# Mutating a minibinder against a DUF1273 domain-containing protein

The target is a bacterial DUF1273 domain-containing protein.

Target sequence: MNIFSVSFFGHRQIDNPLHIESQLEEIISSLLKREEYIEFLVGRDGEFDQLVSSTIRRCKRRIRDDNSALIWVMPYPTAEFRDNEDSFRDYYDEIEICEQAATTHYKSAFQIRNRVMVDRSDLVILYVEHPSGGAYQTFGYVQKSGKKFINLAAEE

Starting binder sequence: MSIEERLTEAVEEVFAAAEEGGDRERLRRALERVLSLRPEFEAAGLSELSSGIFRNAAYVLALVDSPRSARKLERFRRIYERWLAERR

Backbone model:
Amino acid sequence: MNIFSVSFFGHRQIDNPLHIESQLEEIISSLLKREEYIEFLVGRDGEFDQLVSSTIRRCKRRIRDDNSALIWVMPYPTAEFRDNEDSFRDYYDEIEICEQAATTHYKSAFQIRNRVMVDRSDLVILYVEHPSGGAYQTFGYVQKSGKKFINLAAEE
Amino acid sequence: MSIEERLTEAVEEVFAAAEEGGDRERLRRALERVLSLRPEFEAAGLSELSSGIFRNAAYVLALVDSPRSARKLERFRRIYERWLAERR
């Protein structure tokens, strides 16, 4: 069985969530219908990440709920996670701690987590329209690596 | 014994293997046993109703040597319980 892994990175603030959501729905729905099993690798770093997660959950309920895992990959556990673990485990299918990120300096942890997610993925979905921030840095890594990607900001 | 009863027995062996404290070879064999039933379900026209079991068993098997397999088994159990409930 082939497991198809896809990761998502975008800006902490997004201006056009309905349009972005429509683009995400098309891609996520196609994957759910086409692939045997999908790992959806997400962060929880800002508005794009939360929009991705909510869109994946809605598509799974609408199409099928048994051929994918919505996986929150965090760079390290936080007090918020520990205090609300049951709620997060109800929301996400799986929660992973990126061990490489967890053993590094906290300022680098998010970029290391992002790179591990990119390396693991067959496809990277991005929303990057500004040449700044963590998503932009991750986009640079994706381009250098030769990994297959779609930048939703460019698809407009 | 019906193919559905054989699938139930095979899945219960997965959980028994998981509870016996990390006998990964027993767990691997149990997951392979589950997957070996997939062609019979396809031949019986029952593939869609049971596909979640087979897809998630394959997912756990692909990661059986990973320390993260325990989380995958929790998800597998929820899929199985849903399948059982739908058959009542």

All structures and binding effects described here are computed, and only experiments could confirm them.

## Step 1: I3L

What happens when I3, in the binder's first helix, becomes leucine?

Prediction: I3L is predicted to be harmful. The isoleucine has no lasting contact with the target, yet the leucine variant cannot be placed on the target with confidence. The contacts do not explain this. The starting design remains the current lead.

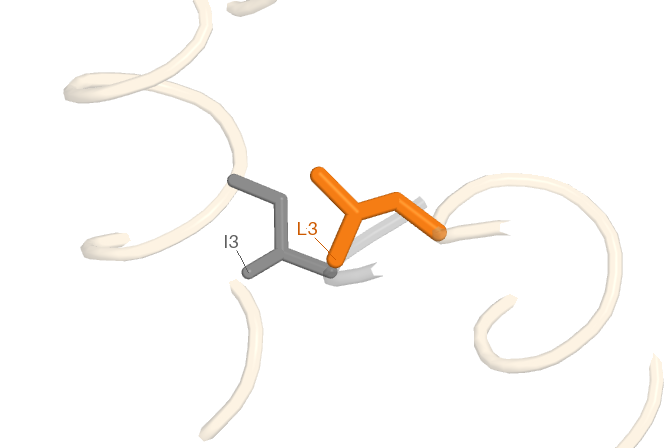
I3L, with the old side chain gray and the new one orange; target residues, blue in close-ups, are too distant to appear here. The close-ups each come from a single predicted structure, whose polar contacts are dashed; a bond that most other predictions lack is treated as absent in the text.

## Step 2: R71N

How does the binder fare with asparagine in place of R71 in helix 4?

Prediction: It is predicted to bind more tightly. The arginine lies against target R89, bringing two positive charges together, whereas the neutral asparagine only grazes target E94, I95 and E96. Relief of repulsion is a likely reason. Elsewhere, binder S51 and R55 engage target D66, while some contacts with target E36 are lost. This variant becomes the current lead.

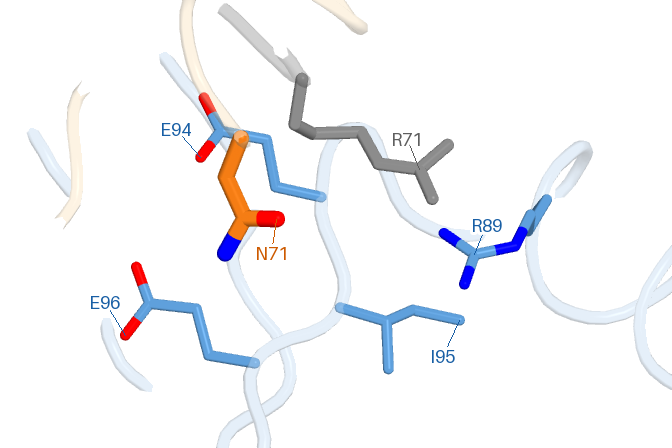
R71N with target R89, E94, I95 and E96.

## Step 3: Y59E

What does glutamate do in place of the binder's Y59 in helix 3?

Prediction: Y59E is predicted to be very harmful and is dropped. The tyrosine rests against target I3, Y37 and E39 and hydrogen bonds to E39. With glutamate, no reliable binding arrangement emerges. A negative charge probably suits neither the hydrophobic part of this patch nor its acidic E39.

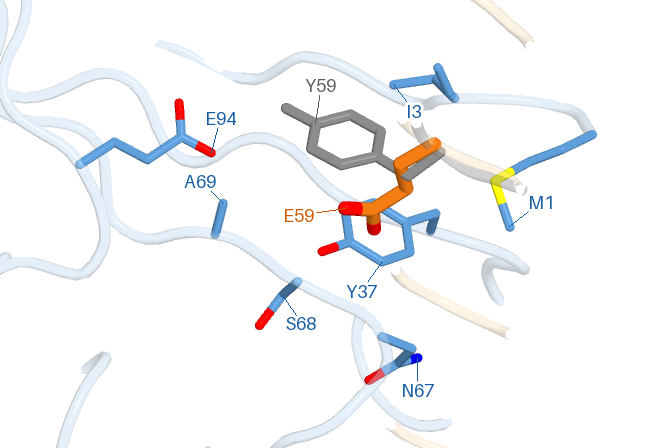
Y59E laid onto the earlier design's pose, with target residues including M1, I3 and Y37.

## Step 4: S47A

Does changing binder S47 in helix 3 to alanine matter?

Prediction: The mutation is predicted to be helpful. Neither side chain holds a contact with the target, so any benefit is probably indirect. Alanine favors helices more than serine does and may steady helix 3. S47A joins R71N in the current lead.

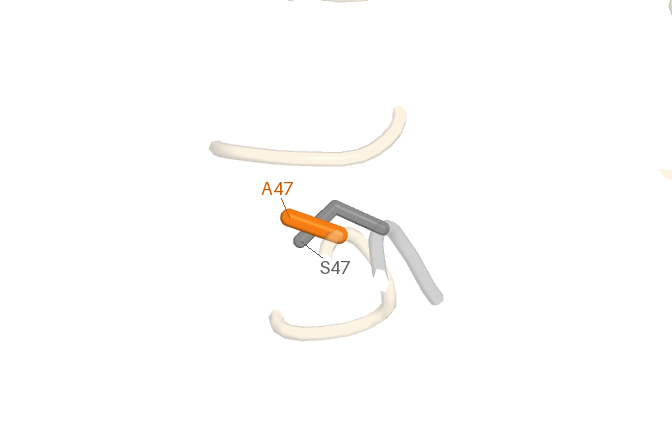
S47A, with no target residue near enough to draw.

## Step 5: V64S

What follows from replacing V64, in a binder loop, with serine?

Prediction: Weaker binding is predicted, so valine stays. Neither residue engages the target directly, but salt bridges from binder R55 to target D66 and from binder K72 to target E39 disappear. The valine may help position the two helices that the loop connects.

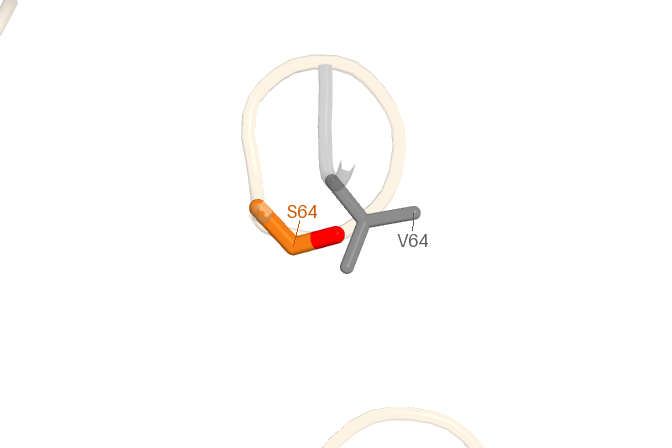
V64S, with no target residue within drawing range.

## Step 6: Y59V

How does valine compare with tyrosine at binder position 59?

Prediction: Y59V is predicted to be harmless, with binding about the same. Valine gives up the contacts with target I3 and E39, including the hydrogen bond, but still touches target Y37 and also meets M1. Set beside Y59E, this suggests that hydrophobic contact matters more here than the hydrogen bond. With nothing gained, the current lead keeps tyrosine.

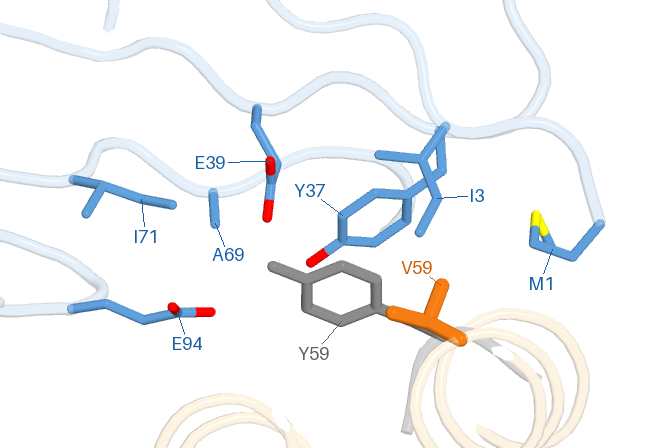
Y59V among target residues including M1, I3, Y37 and E39.

## Step 7: R55I

What is the effect of isoleucine in place of binder R55 in helix 3?

Prediction: The variant is predicted to bind far more weakly and is set aside. Although near target R64, the arginine lies along target D66 and N67, forms a salt bridge with D66 and hydrogen bonds to the backbone of E36. Isoleucine touches target Y37 and D66, and binder N56 loses its packing against Y37. A side chain branched close to the backbone may fit poorly here and disturb its neighbor.

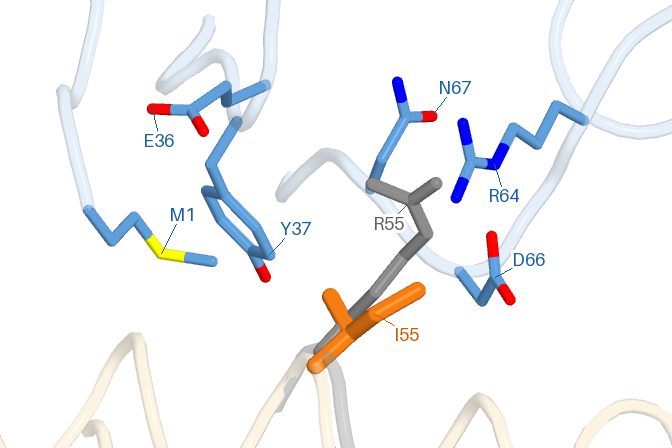
R55I with target residues including E36, Y37, D66 and N67.

## Step 8: S51E

Suppose S51, in the binder's helix 3, becomes glutamate. What changes?

Prediction: A large loss of affinity is predicted. The serine hydrogen bonds to target D66, while glutamate only brushes target R64, and binder R55 also lets go of D66. New salt bridges elsewhere do not compensate. The longer, acidic side chain seems ill suited to a spot beside an aspartate, and serine is retained.

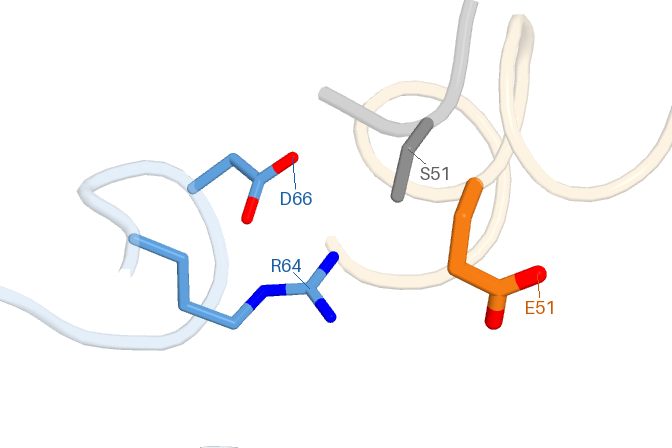
S51E beside target R64 and D66.

## Step 9: R55L

What if binder R55 becomes leucine?

Prediction: R55L is predicted to be harmless, leaving binding essentially unchanged. Leucine makes neither the salt bridge nor the backbone hydrogen bond, but it lies against target D66 and N67 as arginine does. The charge therefore appears dispensable, and the trouble with isoleucine is more likely its shape. The current lead keeps arginine.

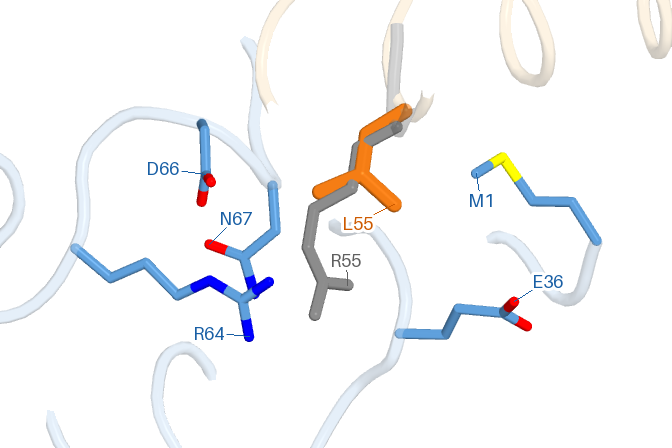
R55L with target residues including R64, D66 and N67.

## Step 10: S51N

How does asparagine fare at binder position 51?

Prediction: S51N is predicted to be very harmful, so serine stays. The hydrogen bond to target D66 dwindles to a glancing contact, and binder R55 loses its hydrogen bond to the backbone of target E36. Since asparagine is neutral, charge alone cannot explain both results at this position. Serine's small size and the placement of its hydroxyl probably matter.

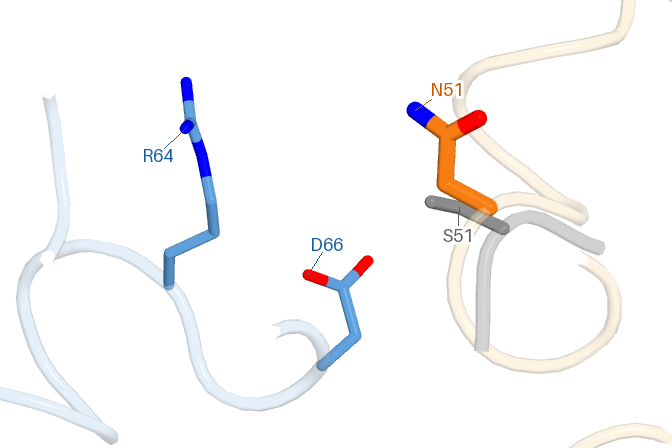
S51N next to target R64 and D66.

## Step 11: L63I

What comes of swapping binder L63 in helix 3 for its isomer, isoleucine?

Prediction: The binder is predicted to bind much more weakly. Leucine reaches target I3, and isoleucine loses that hydrophobic contact. Binder S51 and R55 also disengage from target D66, while new polar contacts form with target E36 and R64. Leucine's shape seems to be what suits this site, and the current lead retains it.

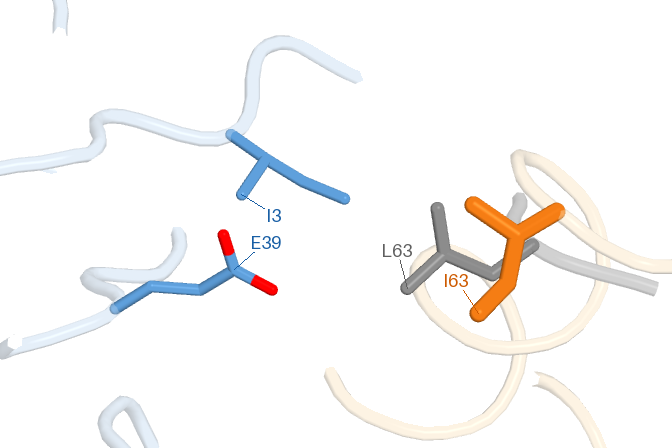
L63I with target I3 and E39.

## Step 12: A58V

What does valine do in place of binder A58 in helix 3?

Prediction: A58V is predicted to be strongly harmful and is not kept. Both residues touch target M1. With valine, however, binder S51 and R55 lose their polar links to target D66, and binder N56 no longer rests against target Y37. The extra bulk may keep the helix from seating closely.

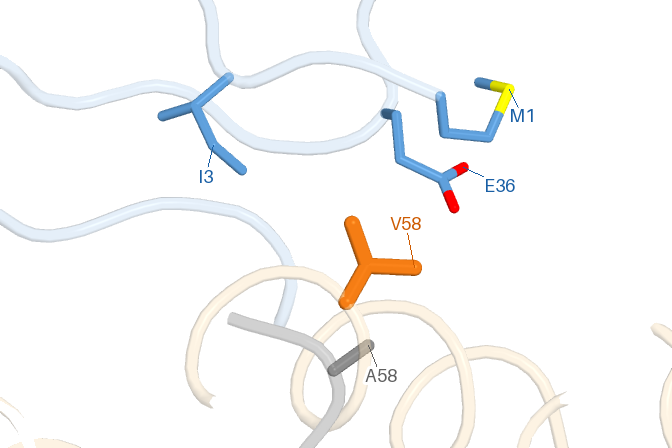
A58V near target M1, I3 and E36.

## Step 13: G52K

How does binding respond when binder G52 in helix 3 becomes lysine?

Prediction: Tighter binding is predicted. Glycine scarcely reaches target D66, whereas lysine lies along it and forms a salt bridge with target D65. Binder S51 also settles against D66, though binder R55 loses its hydrogen bond to the backbone of target E36. A long, positive side chain plausibly complements this acidic loop. G52K is added to the current lead.

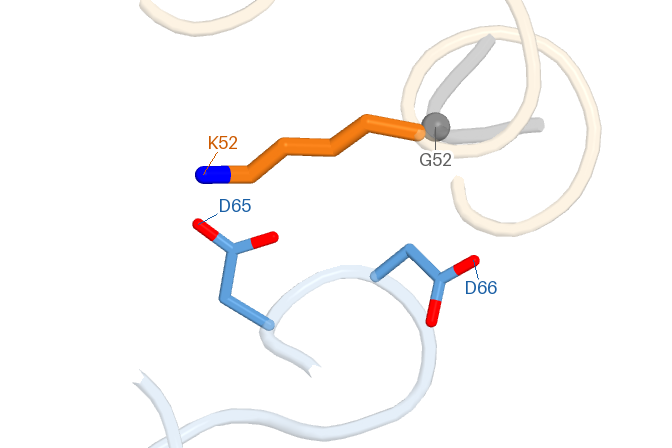
G52K beside target D65 and D66.

## Step 14: N71P

What happens with proline in place of the binder's N71 in helix 4?

Prediction: N71P is predicted to be harmful, and asparagine stays. The light contacts with target E94, I95 and E96 vanish, and the binder shifts on the target. Binder K52 trades target D65 for D90, while binder R38 pairs with target D65 and D66. Proline lacks a backbone hydrogen bond donor and may distort the helix.

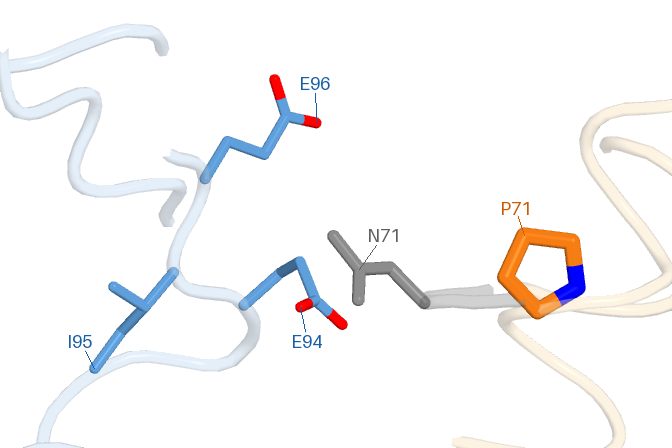
N71P with target E94, I95 and E96.

## Step 15: L63K

What is the result of putting lysine at binder position 63?

Prediction: This variant is predicted to bind far more weakly and is discarded. Lysine exchanges the contact with target I3 for a salt bridge to target E39, but also approaches the positive target R120. The binder shifts, pulling its S51 and K52 out of their polar contacts with target D66 and D65. Both replacements for L63 lose I3, which suggests that this hydrophobic contact is important.

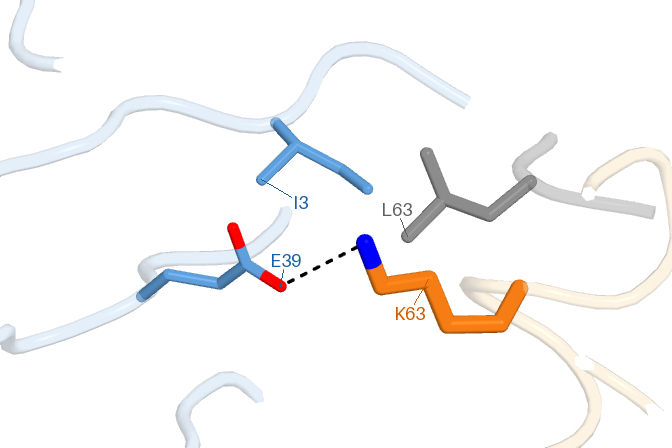
L63K near target I3 and E39.

## Step 16: K52S

How does serine compare with lysine at binder position 52?

Prediction: The mutation is predicted to be harmful. Serine loses the salt bridge to target D65 and only skims D66, and binder S51 sits less snugly against D66. This supports the idea that lysine contributes reach and charge, beyond simply replacing a flexible glycine. The current lead keeps K52.

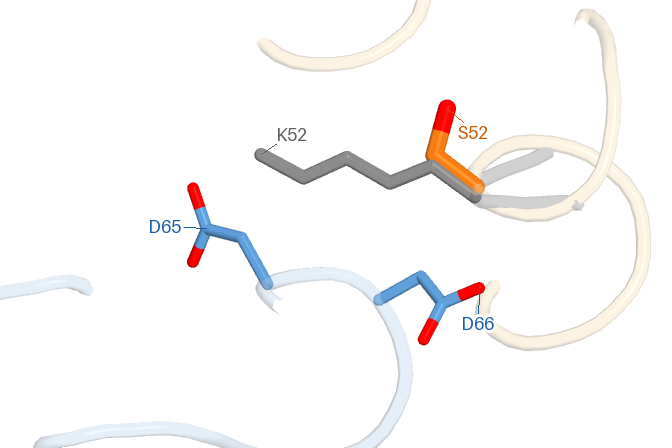
K52S with target D65 and D66.

## Step 17: R82Y

Does tyrosine in place of binder R82 in helix 4 make a difference?

Prediction: The variant is predicted to bind more weakly, so arginine stays. R82 has no persistent target contact in the current lead, and tyrosine makes none either. Even so, the binder shifts, with exchanges of contacts like those seen for N71P and L63K. The local contacts do not reveal why.

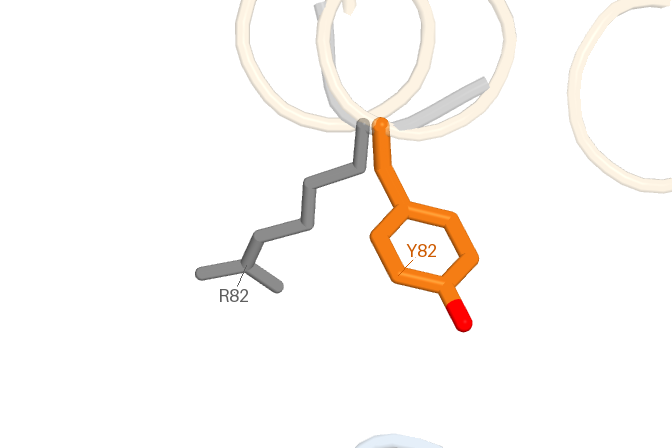
R82Y, with the old binder laid onto the new pose and no target residue close enough to draw.

## The resulting design and what the target wants

The best design carries R71N, S47A and G52K. It is predicted to bind far more tightly than the starting binder, and its interface is modelled with confidence.

Final binder sequence: MSIEERLTEAVEEVFAAAEEGGDRERLRRALERVLSLRPEFEAAGLAELSSKIFRNAAYVLALVDSPRSANKLERFRRIYERWLAERR

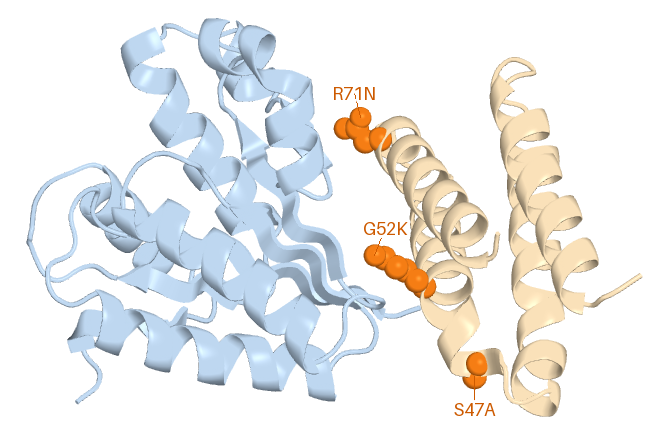
The final complex, with the target pale blue, the binder pale orange and the side chains that differ from the start as orange spheres.

Along the target loop containing D65 and D66, the predictions favor a small serine at binder position 51 and a long, positive lysine at 52. Position 55 accepts arginine or leucine, but not isoleucine. Against target M1, I3 and Y37, they favor a compact alanine at 58, tyrosine or valine at 59, and leucine at 63. Binder N56 adds a hydrogen bond to target Y37.

On helix 4, binder K72 forms salt bridges with target E39, E94 and E96, and binder R75 pairs with target D93, although no mutation tests either position. Neutral asparagine is preferred at 71, where arginine meets target R89. Away from direct contact, the predictions favor alanine at 47, valine at 64 and the original I3 and R82 of the binder.

They argue against larger side chains at 51 and 58, an acid at 59, isoleucine or lysine at 63, and proline at 71. Even an exchange between leucine and isoleucine deserves caution, since side-chain shape appears to matter greatly along helix 3.